Q: The target is Immunity protein 35 from Pelagibius litoralis: MPHDPKILERLRDATAALTRLERGEEPSPEELKAAPKLDWWYLTEHHGALALGGVVTGHPTLPEGAHIYTSCLLWVAEDQRAARTLSRFYRLGTPLDDVLATKN

The starting nanobody, numbered sequentially, is: QVQLQESGGGLVQAGGSLRLSCAASGSIGSIYIMGWYRQAPGKQRELVAAIISDGGTIYANSVKGRFTISRDNAANTVYLQMNSLKPEDTAVYYCNVVDLPGGLRPTDYWGQGTQVTVSS

In silico complex, binder last:
């Protein structure tokens, strides 16, 4: 099986973030500033784990407006404005359900 | 410009089945979503089912377990298999395609609709 060469770093960062988030802390302003945004996003399964799909902007390595799956979804803010995956925080814009529901 | 052609509607008795097809043609960028909406007289148009470019599917609660959406990517065609039809499924069914032309401004395209009538 291919391995993520940065998996240990991602696990450490995700664990630290989850510890803060589970205590009720919000993502820091710096974390949100660095985060890409997903629009038209939805919950899905990717490689047997819960993930987000969506159209991304502000991703460090992917084209603007690319359709992506995230790594394993670990946390979603109560207001659904932010999420944490194994790899990073995302800002969440318009959910796909809202887009689909408003087509008239 | 993308053009959509629906087919497969008709009259069927409750408990029966129909299969809808919708073929997309024209100047297609990168299709993000293909799906089906329906509208009964006097009601708002509602989502029935959608399939996302990577194969993920979304169904309205009222059709889960009875309807199956699928597609043939090579033919840019989406299908809706409708089983165990009920009179409340009676509506005009519209194909919807969302195209990503360059990835930033999704563009909706709509078919002209095909009538499905389910008799008791």
């Amino acid at each position: 099986m291919p391995h993520d060469p940065k998996i240990l770093e991602r696990l450490r960062d995700a664990t630290a973030a989850l510890t803060r988030l589970e205590r009720g802390e919000e993502p820091s302003p710096e974390e949100l500033k660095a985060a890409p945004k997903l629009d038209w996003w939805y919950l899905t399964e990717h490689h047997g784990a819960l993930a987000l799909g969506g159209v991304v902007t502000g991703h460090p390595t992917l084209p603007e407006g690319a359709h992506i799956y995230t790594s394993c979804l670990l946390w979603v803010a109560e207001d659904q404005r932010a999420a944490r995956t194994l790899s990073r925080f995302y800002r969440l814009g318009t959910p796909l359900d809202d887009v689909l529901a408003t087509k008239n | 410009q993308v053009q959509l052609q629906e087919s497969g509607g008709g009259l069927v008795q409750a408990g029966g089945s129909l299969r809808l097809s919708c073929a997309a043609s024209g100047s297609i960028g990168s299709i993000y979503i293909m799906g089906w909406y329906r509208q009964a007289p006097g009601k708002q148009r509602e989502l029935v089912a959608a399939i996302i470019s990577d194969g993920g599917t979304i169904y309205a609660n009222s059709v889960k377990g009875r309807f199956t959406i699928s597609r043939d990517n090579a033919a840019n065609t989406v299908y809706l298999q409708m089983n165990s039809l009920k009179p409340e499924d009676t509506a005009v069914y519209y194909c919807n395609v969302v195209d990503l032309p360059g990835g930033l401004r999704p563009t909706d395209y709509w078919g002209q609709g095909t009538q499905v009538t389910v008799s008791s």

A: All structures and binding outcomes here are computed rather than measured.

Q: If D54→L and D108→E go into the binder, is the complex more or less stable?

A: Less stable, by prediction. In the baseline, CDR2's D54 rests against target Y69, and CDR3's D108 forms a salt bridge with target K103. Leucine removes one charge and glutamate extends the other's reach, but with no reliable pose, neither can be singled out.

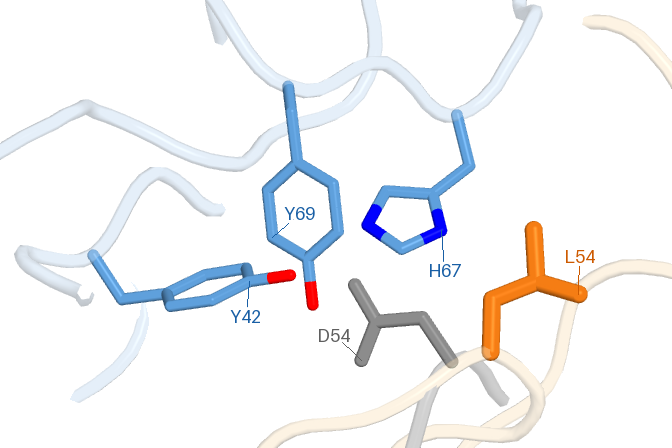
D54→L overlaid on the baseline pose near target Y42, H67 and Y69, with the old side chain gray, the new orange and target residues blue. These views use one predicted model apiece and draw its polar contacts as dashes; a bond that most other predictions lack is treated as absent in the text.

Q: Does the variant with Y32→I and I33→L in CDR1 gain or lose affinity?

A: It loses predicted affinity, and its placement is uncertain. Y32 lies against target W40, V55 and H67 and hydrogen-bonds to W40's backbone, while I33 meets target L100. Losing tyrosine's ring and hydroxyl may matter, as may leucine's different branching.

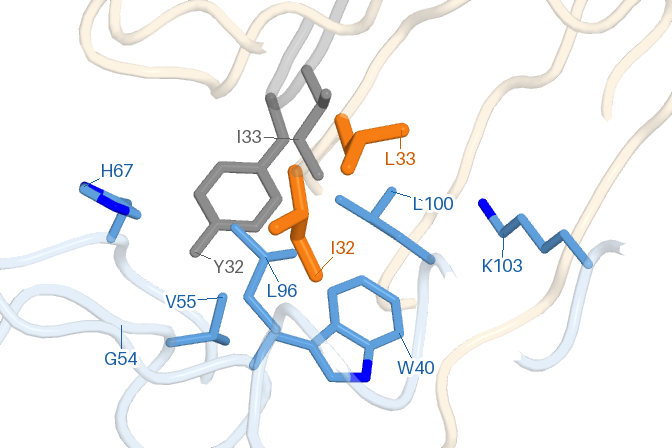
Y32→I and I33→L near target W40, V55, H67 and L100.

Q: Should M34→A and D108→N go into affinity maturation?

A: No; they seem to undermine predicted binding, leaving no dependable pose. Asparagine lacks the charge for the salt bridge to target K103. CDR1's M34 has no lasting target contact, but shrinking it could disturb the nanobody's core.

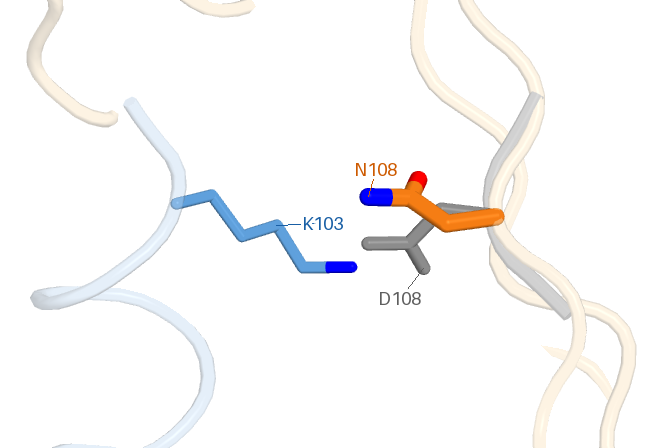
D108→N overlaid on the baseline pose beside target K103.

Q: Would N96→E and L104→Y in CDR3 make the complex more or less stable?

A: Less stable, as modelled. N96 hydrogen-bonds to target K103, and L104 leans on target E64. Both replacements are larger and might fit poorly, but the pose is too uncertain to tell.

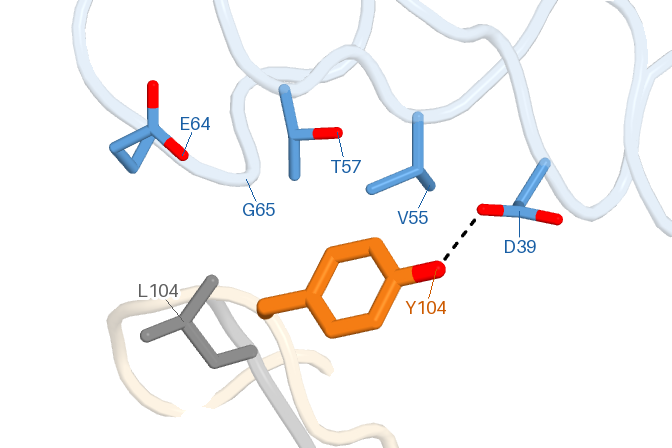
L104→Y near target V55, E64 and G65.

Q: Tell me whether I58→Y with G103→Y gains or loses affinity.

A: It is predicted to lose affinity. CDR2's I58 only grazes target L96 and L100, and CDR3's G103 brushes target E64 and G65. The rings may lack room, or the loop may need glycine's flexibility; no clear pose settles it.

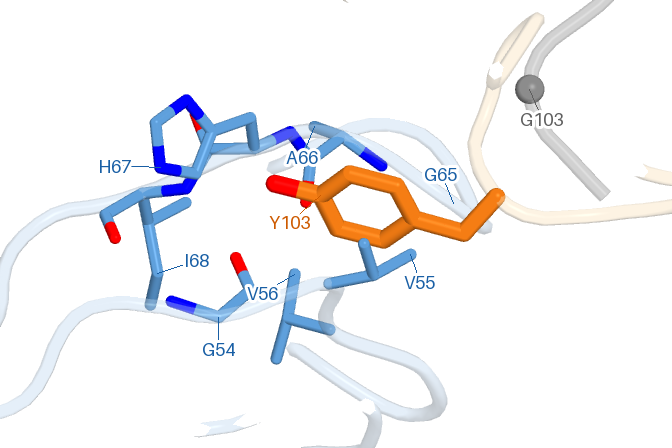
G103→Y overlaid on the baseline pose near target V55, G65 and H67.

Q: Does I33→V belong in the maturation round?

A: Yes; it seems to boost predicted binding and becomes the baseline. Valine still meets target L100, while hydrogen bonds from binder S53 to target H67 and binder N96 to target K103 disappear. The contacts don't explain the gain, though a smaller branched side chain may seat more easily.

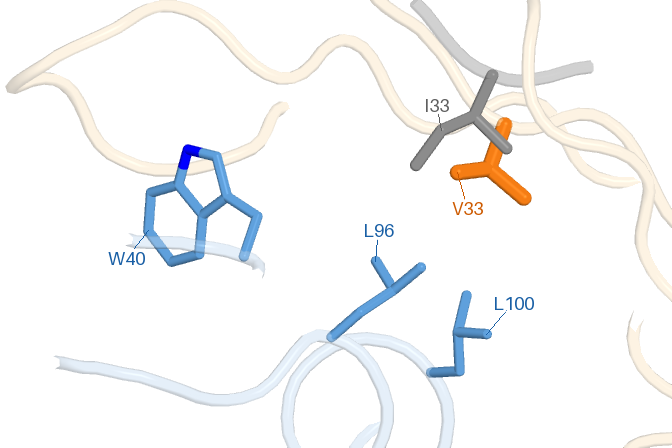
I33→V near target W40, L96 and L100.

Q: With I31→S and I52→L, is the complex more or less stable?

A: About equally stable in the prediction, so the baseline stays. CDR1's I31 rests on target H67, whereas serine only skims H67 and V55. In CDR2, leucine keeps isoleucine's contacts with target Y42 and L96, suggesting either hydrophobic shape serves.

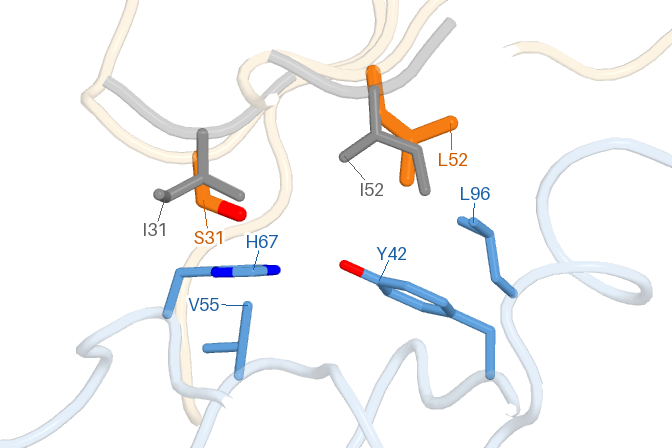
I31→S and I52→L near target Y42, V55, H67 and L96.

Q: Does A50→S in CDR2 gain or lose affinity?

A: It loses a great deal of predicted affinity, with no convincing pose. A50 makes only glancing contact with target L100. That hardly explains so large a drop, but a hydroxyl may be costly beside this nonpolar surface.

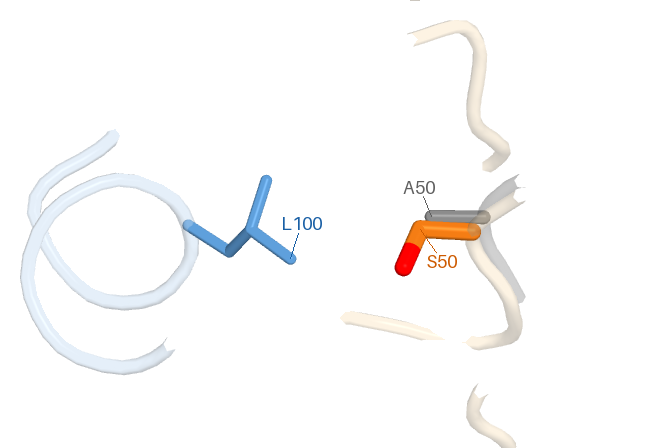
A50→S overlaid on the baseline pose beside target L100.

Q: Should G102→Y and P106→V in CDR3 go forward?

A: No; they appear to weaken modelled binding, and the docking is unresolved. G102 sits lightly against target V55 and G65, and P106 presses on target W40 and V99. Exchanging both a flexible glycine and a rigid proline could reshape the loop.

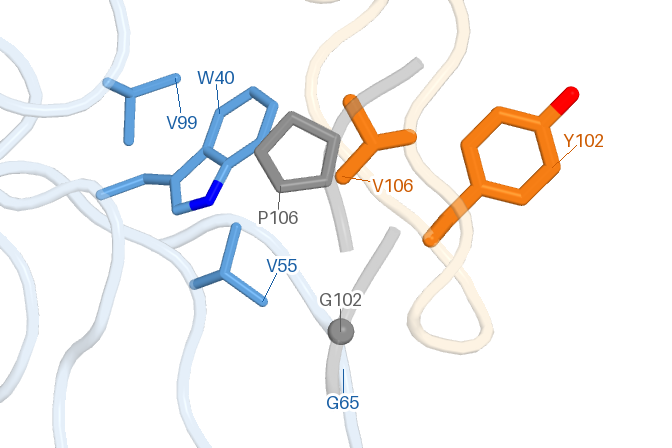
G102→Y and P106→V near target W40, V55, G65 and V99.

Q: If D108→Q goes in, is the complex more or less stable?

A: Much less stable, by prediction, with no trustworthy pose. D108 both lies against target K103 and pairs with its charge. Glutamine is longer and neutral, so this lone mutation suggests that the short acidic side chain matters.

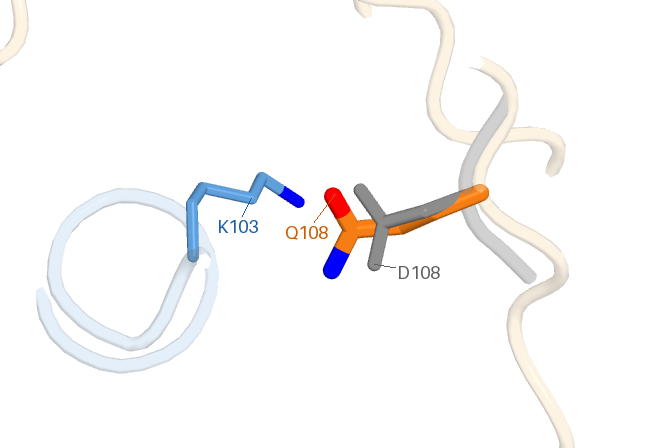
D108→Q overlaid on the baseline pose beside target K103.

Q: Does L100→D with D108→R gain or lose affinity?

A: Predicted affinity falls sharply, and no firm pose emerges. The binder's L100, in CDR3, rests on target W40, where aspartate would put charge against an aromatic ring. Arginine would face target K103 with a like charge. Either could hurt.

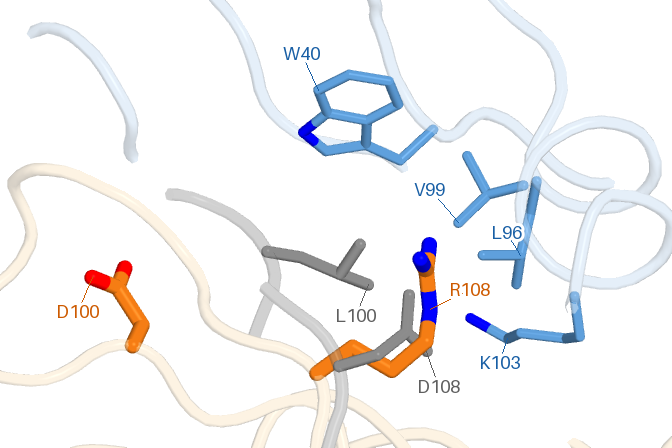
L100→D and D108→R overlaid on the baseline pose near target W40 and K103.

Q: Should I31→F and G102→N enter the maturation round?

A: Yes; they seem to strengthen predicted binding, and both join the baseline. Where isoleucine meets only target H67, phenylalanine spreads across target W40, Y42, V55 and H67, a largely aromatic patch that plausibly suits a ring. Asparagine firms up glycine's faint contact with target V55 and G65, and binder L100 gains target V99. The credit cannot be divided.

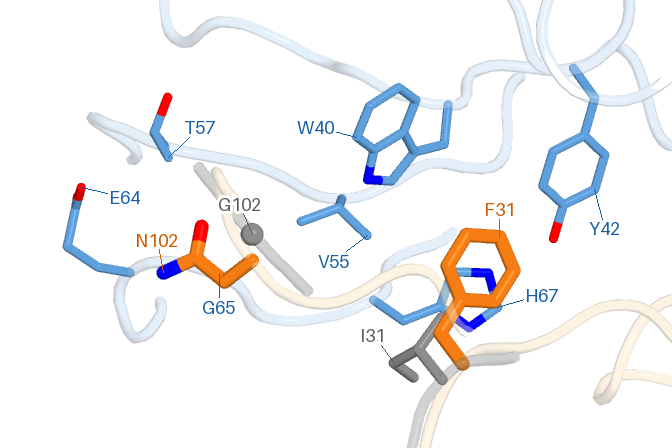
I31→F and G102→N near target W40, Y42, V55, G65 and H67.

Q: Would V33→I and N96→D leave the complex more or less stable?

A: Far less stable, as computed. Isoleucine adds target W40 to valine's contacts with target L96 and L100, and aspartate turns a slight touch on target K103 into a salt bridge. Elsewhere, however, binder F31 leaves target Y42, binder P106 leaves target V99, and binder P101 loses its backbone hydrogen bond to target W40. The local gains may come at the expense of overall fit.

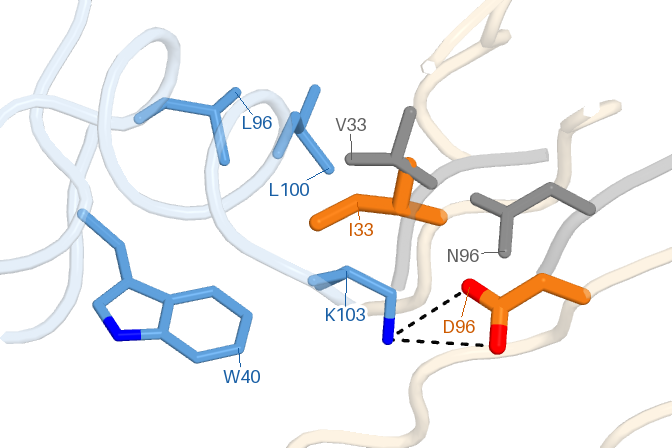
V33→I and N96→D near target W40, L96, L100 and K103.

Q: Does G56→T in CDR2 gain or lose affinity?

A: Neither; predicted affinity is about unchanged, and the baseline stands. Glycine has no stable contact, while threonine reaches target Y42 and hydrogen-bonds to target T44. Binder D54 loses target H67 and binder L100 loses target V99, perhaps cancelling the benefit.

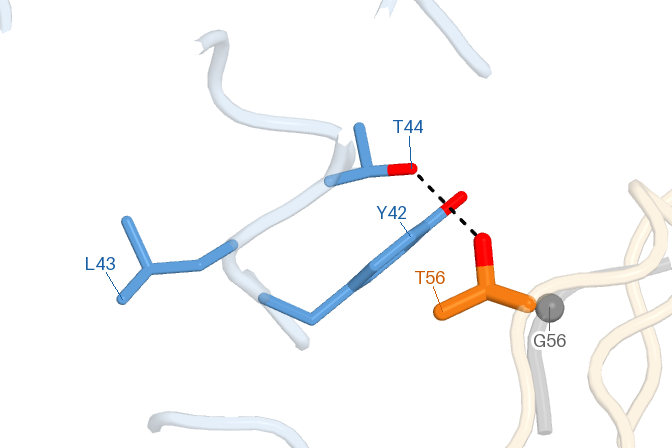
G56→T near target Y42, L43 and T44.

Q: Are F31→I and N102→R candidates for maturation?

A: No; they seem to reduce predicted binding. The pose shifts, and neither replacement holds the target, giving up F31's aromatic patch and N102's contacts with target V55 and G65. Binder V33 also leaves target L96, and binder D54 loses hydrogen bonds to target Y42 and Y69. The original pair may help position the loops.

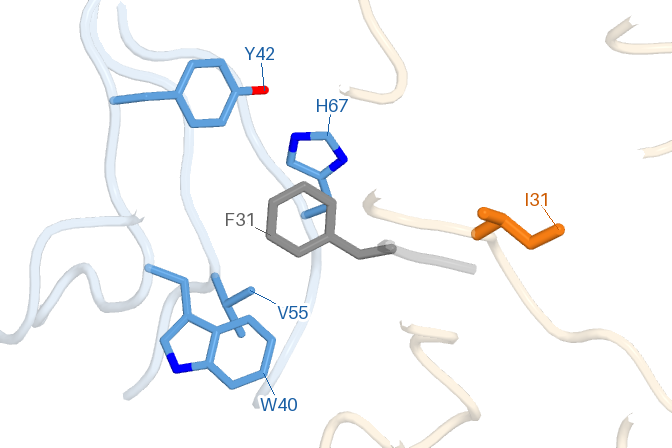
F31→I near target W40, Y42, V55 and H67.

Q: On the present baseline, does D108→Q make the complex more or less stable?

A: Much less stable again in the prediction, without a credible pose. Glutamine cannot keep the salt bridge to target K103, and the improved contacts elsewhere apparently don't compensate.

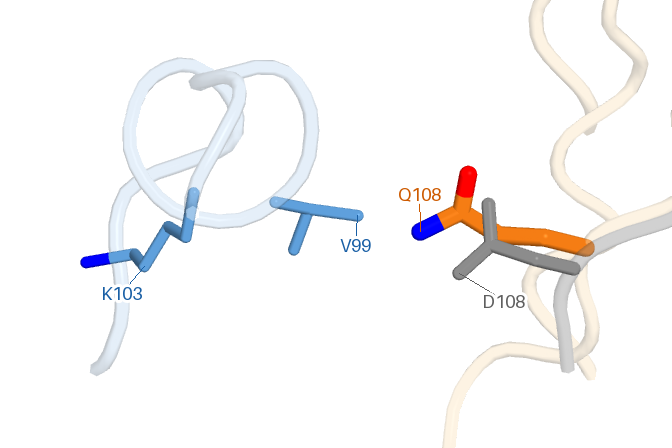
D108→Q near target V99 and K103.

Q: Tell me whether D54→Y with N102→P gains or loses affinity.

A: It gains predicted affinity and becomes the baseline. D54 hydrogen-bonds to target Y42 and Y69 and touches H67 and Y69; tyrosine lies against H67, with a backbone hydrogen bond to Y69. Proline keeps target G65 but drops V55. Binder L100 loses target V99, and binder P101 its hydrogen bond to target W40. The contacts don't account for the gain, though ring packing or a stiffer CDR3 might.

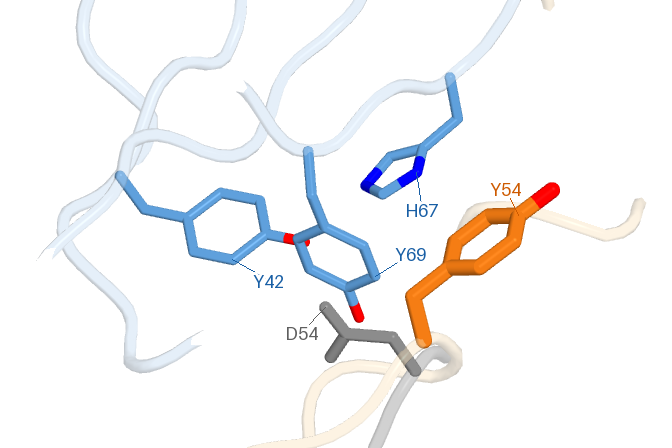
D54→Y near target Y42, H67 and Y69.

Q: Should P102→T and D108→I go into the maturation round?

A: No; they seem to undermine predicted binding severely, leaving the pose undetermined. Threonine could loosen the loop where proline meets target G65, and isoleucine offers target K103 no charge partner, echoing the glutamine variants.

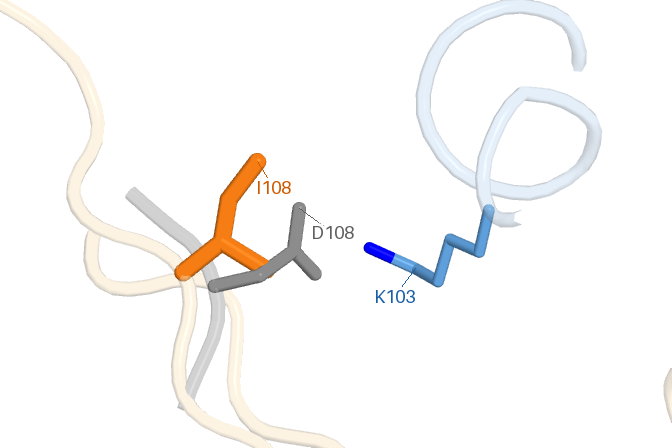
D108→I overlaid on the baseline pose beside target K103.

Q: If G29→S goes into CDR1, is the complex more or less stable?

A: Far less stable, as modelled. Neither residue steadily touches the target, yet binder F31 leaves target W40, Y42 and V55. Binder Y32 moves onto W40 and Y42, hydrogen-bonding to W40's backbone. Glycine probably permits the loop shape that presents F31.

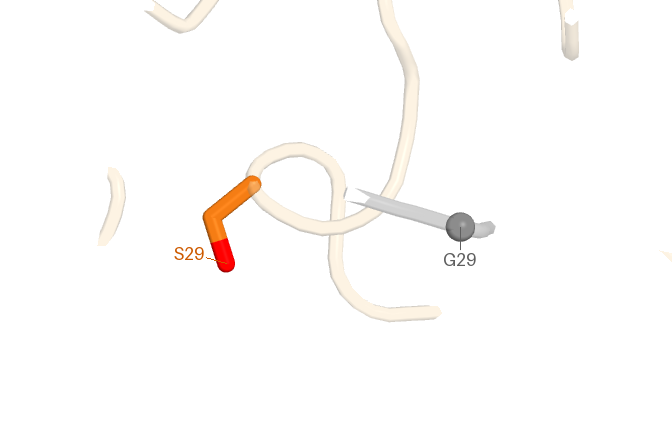
G29→S with the old binder overlaid on the new pose and no target residue close enough to draw.

Q: Which design comes out best?

A: The one carrying I31→F, I33→V, D54→Y and G102→P. Its interface is confidently modelled, and it is predicted to bind far better than the start: QVQLQESGGGLVQAGGSLRLSCAASGSIGSFYVMGWYRQAPGKQRELVAAIISYGGTIYANSVKGRFTISRDNAANTVYLQMNSLKPEDTAVYYCNVVDLPPGLRPTDYWGQGTQVTVSS

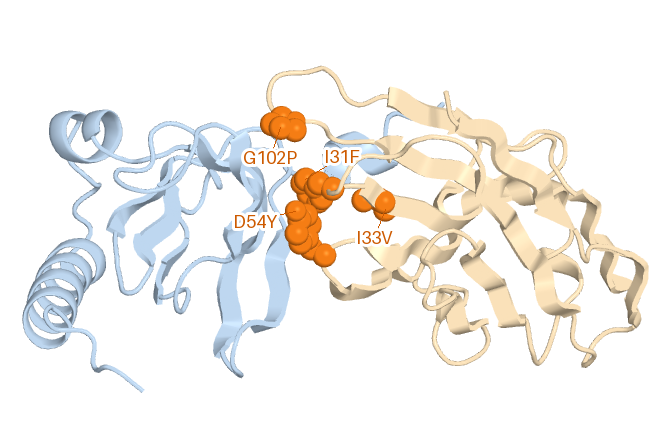
The final complex, with the target pale blue, the binder pale orange and side chains that differ from the start as orange spheres.

Q: What does this target want from a binder?

A: The predictions favor an aromatic ring at binder position 31 against target W40, Y42, V55 and H67, and a compact valine at 33 against target L96 and L100. In CDR2, they favor a branched hydrophobe at 52 for target Y42 and L96. Tyrosine at 54, beside target H67, and proline at 102, beside target G65, are supported as a pair. Binder V98, L100 and P106 give nonpolar cover to target W40 and V99.

Target K103 appears to want aspartate at binder position 108, with framework Y37 and W110 alongside; Y37 also hydrogen-bonds to target L100's backbone. Every variant replacing D108 fares worse, though only glutamine appears alone. The predictions also discourage serine at binder positions 29 and 50, and adding contacts at the cost of F31's fit.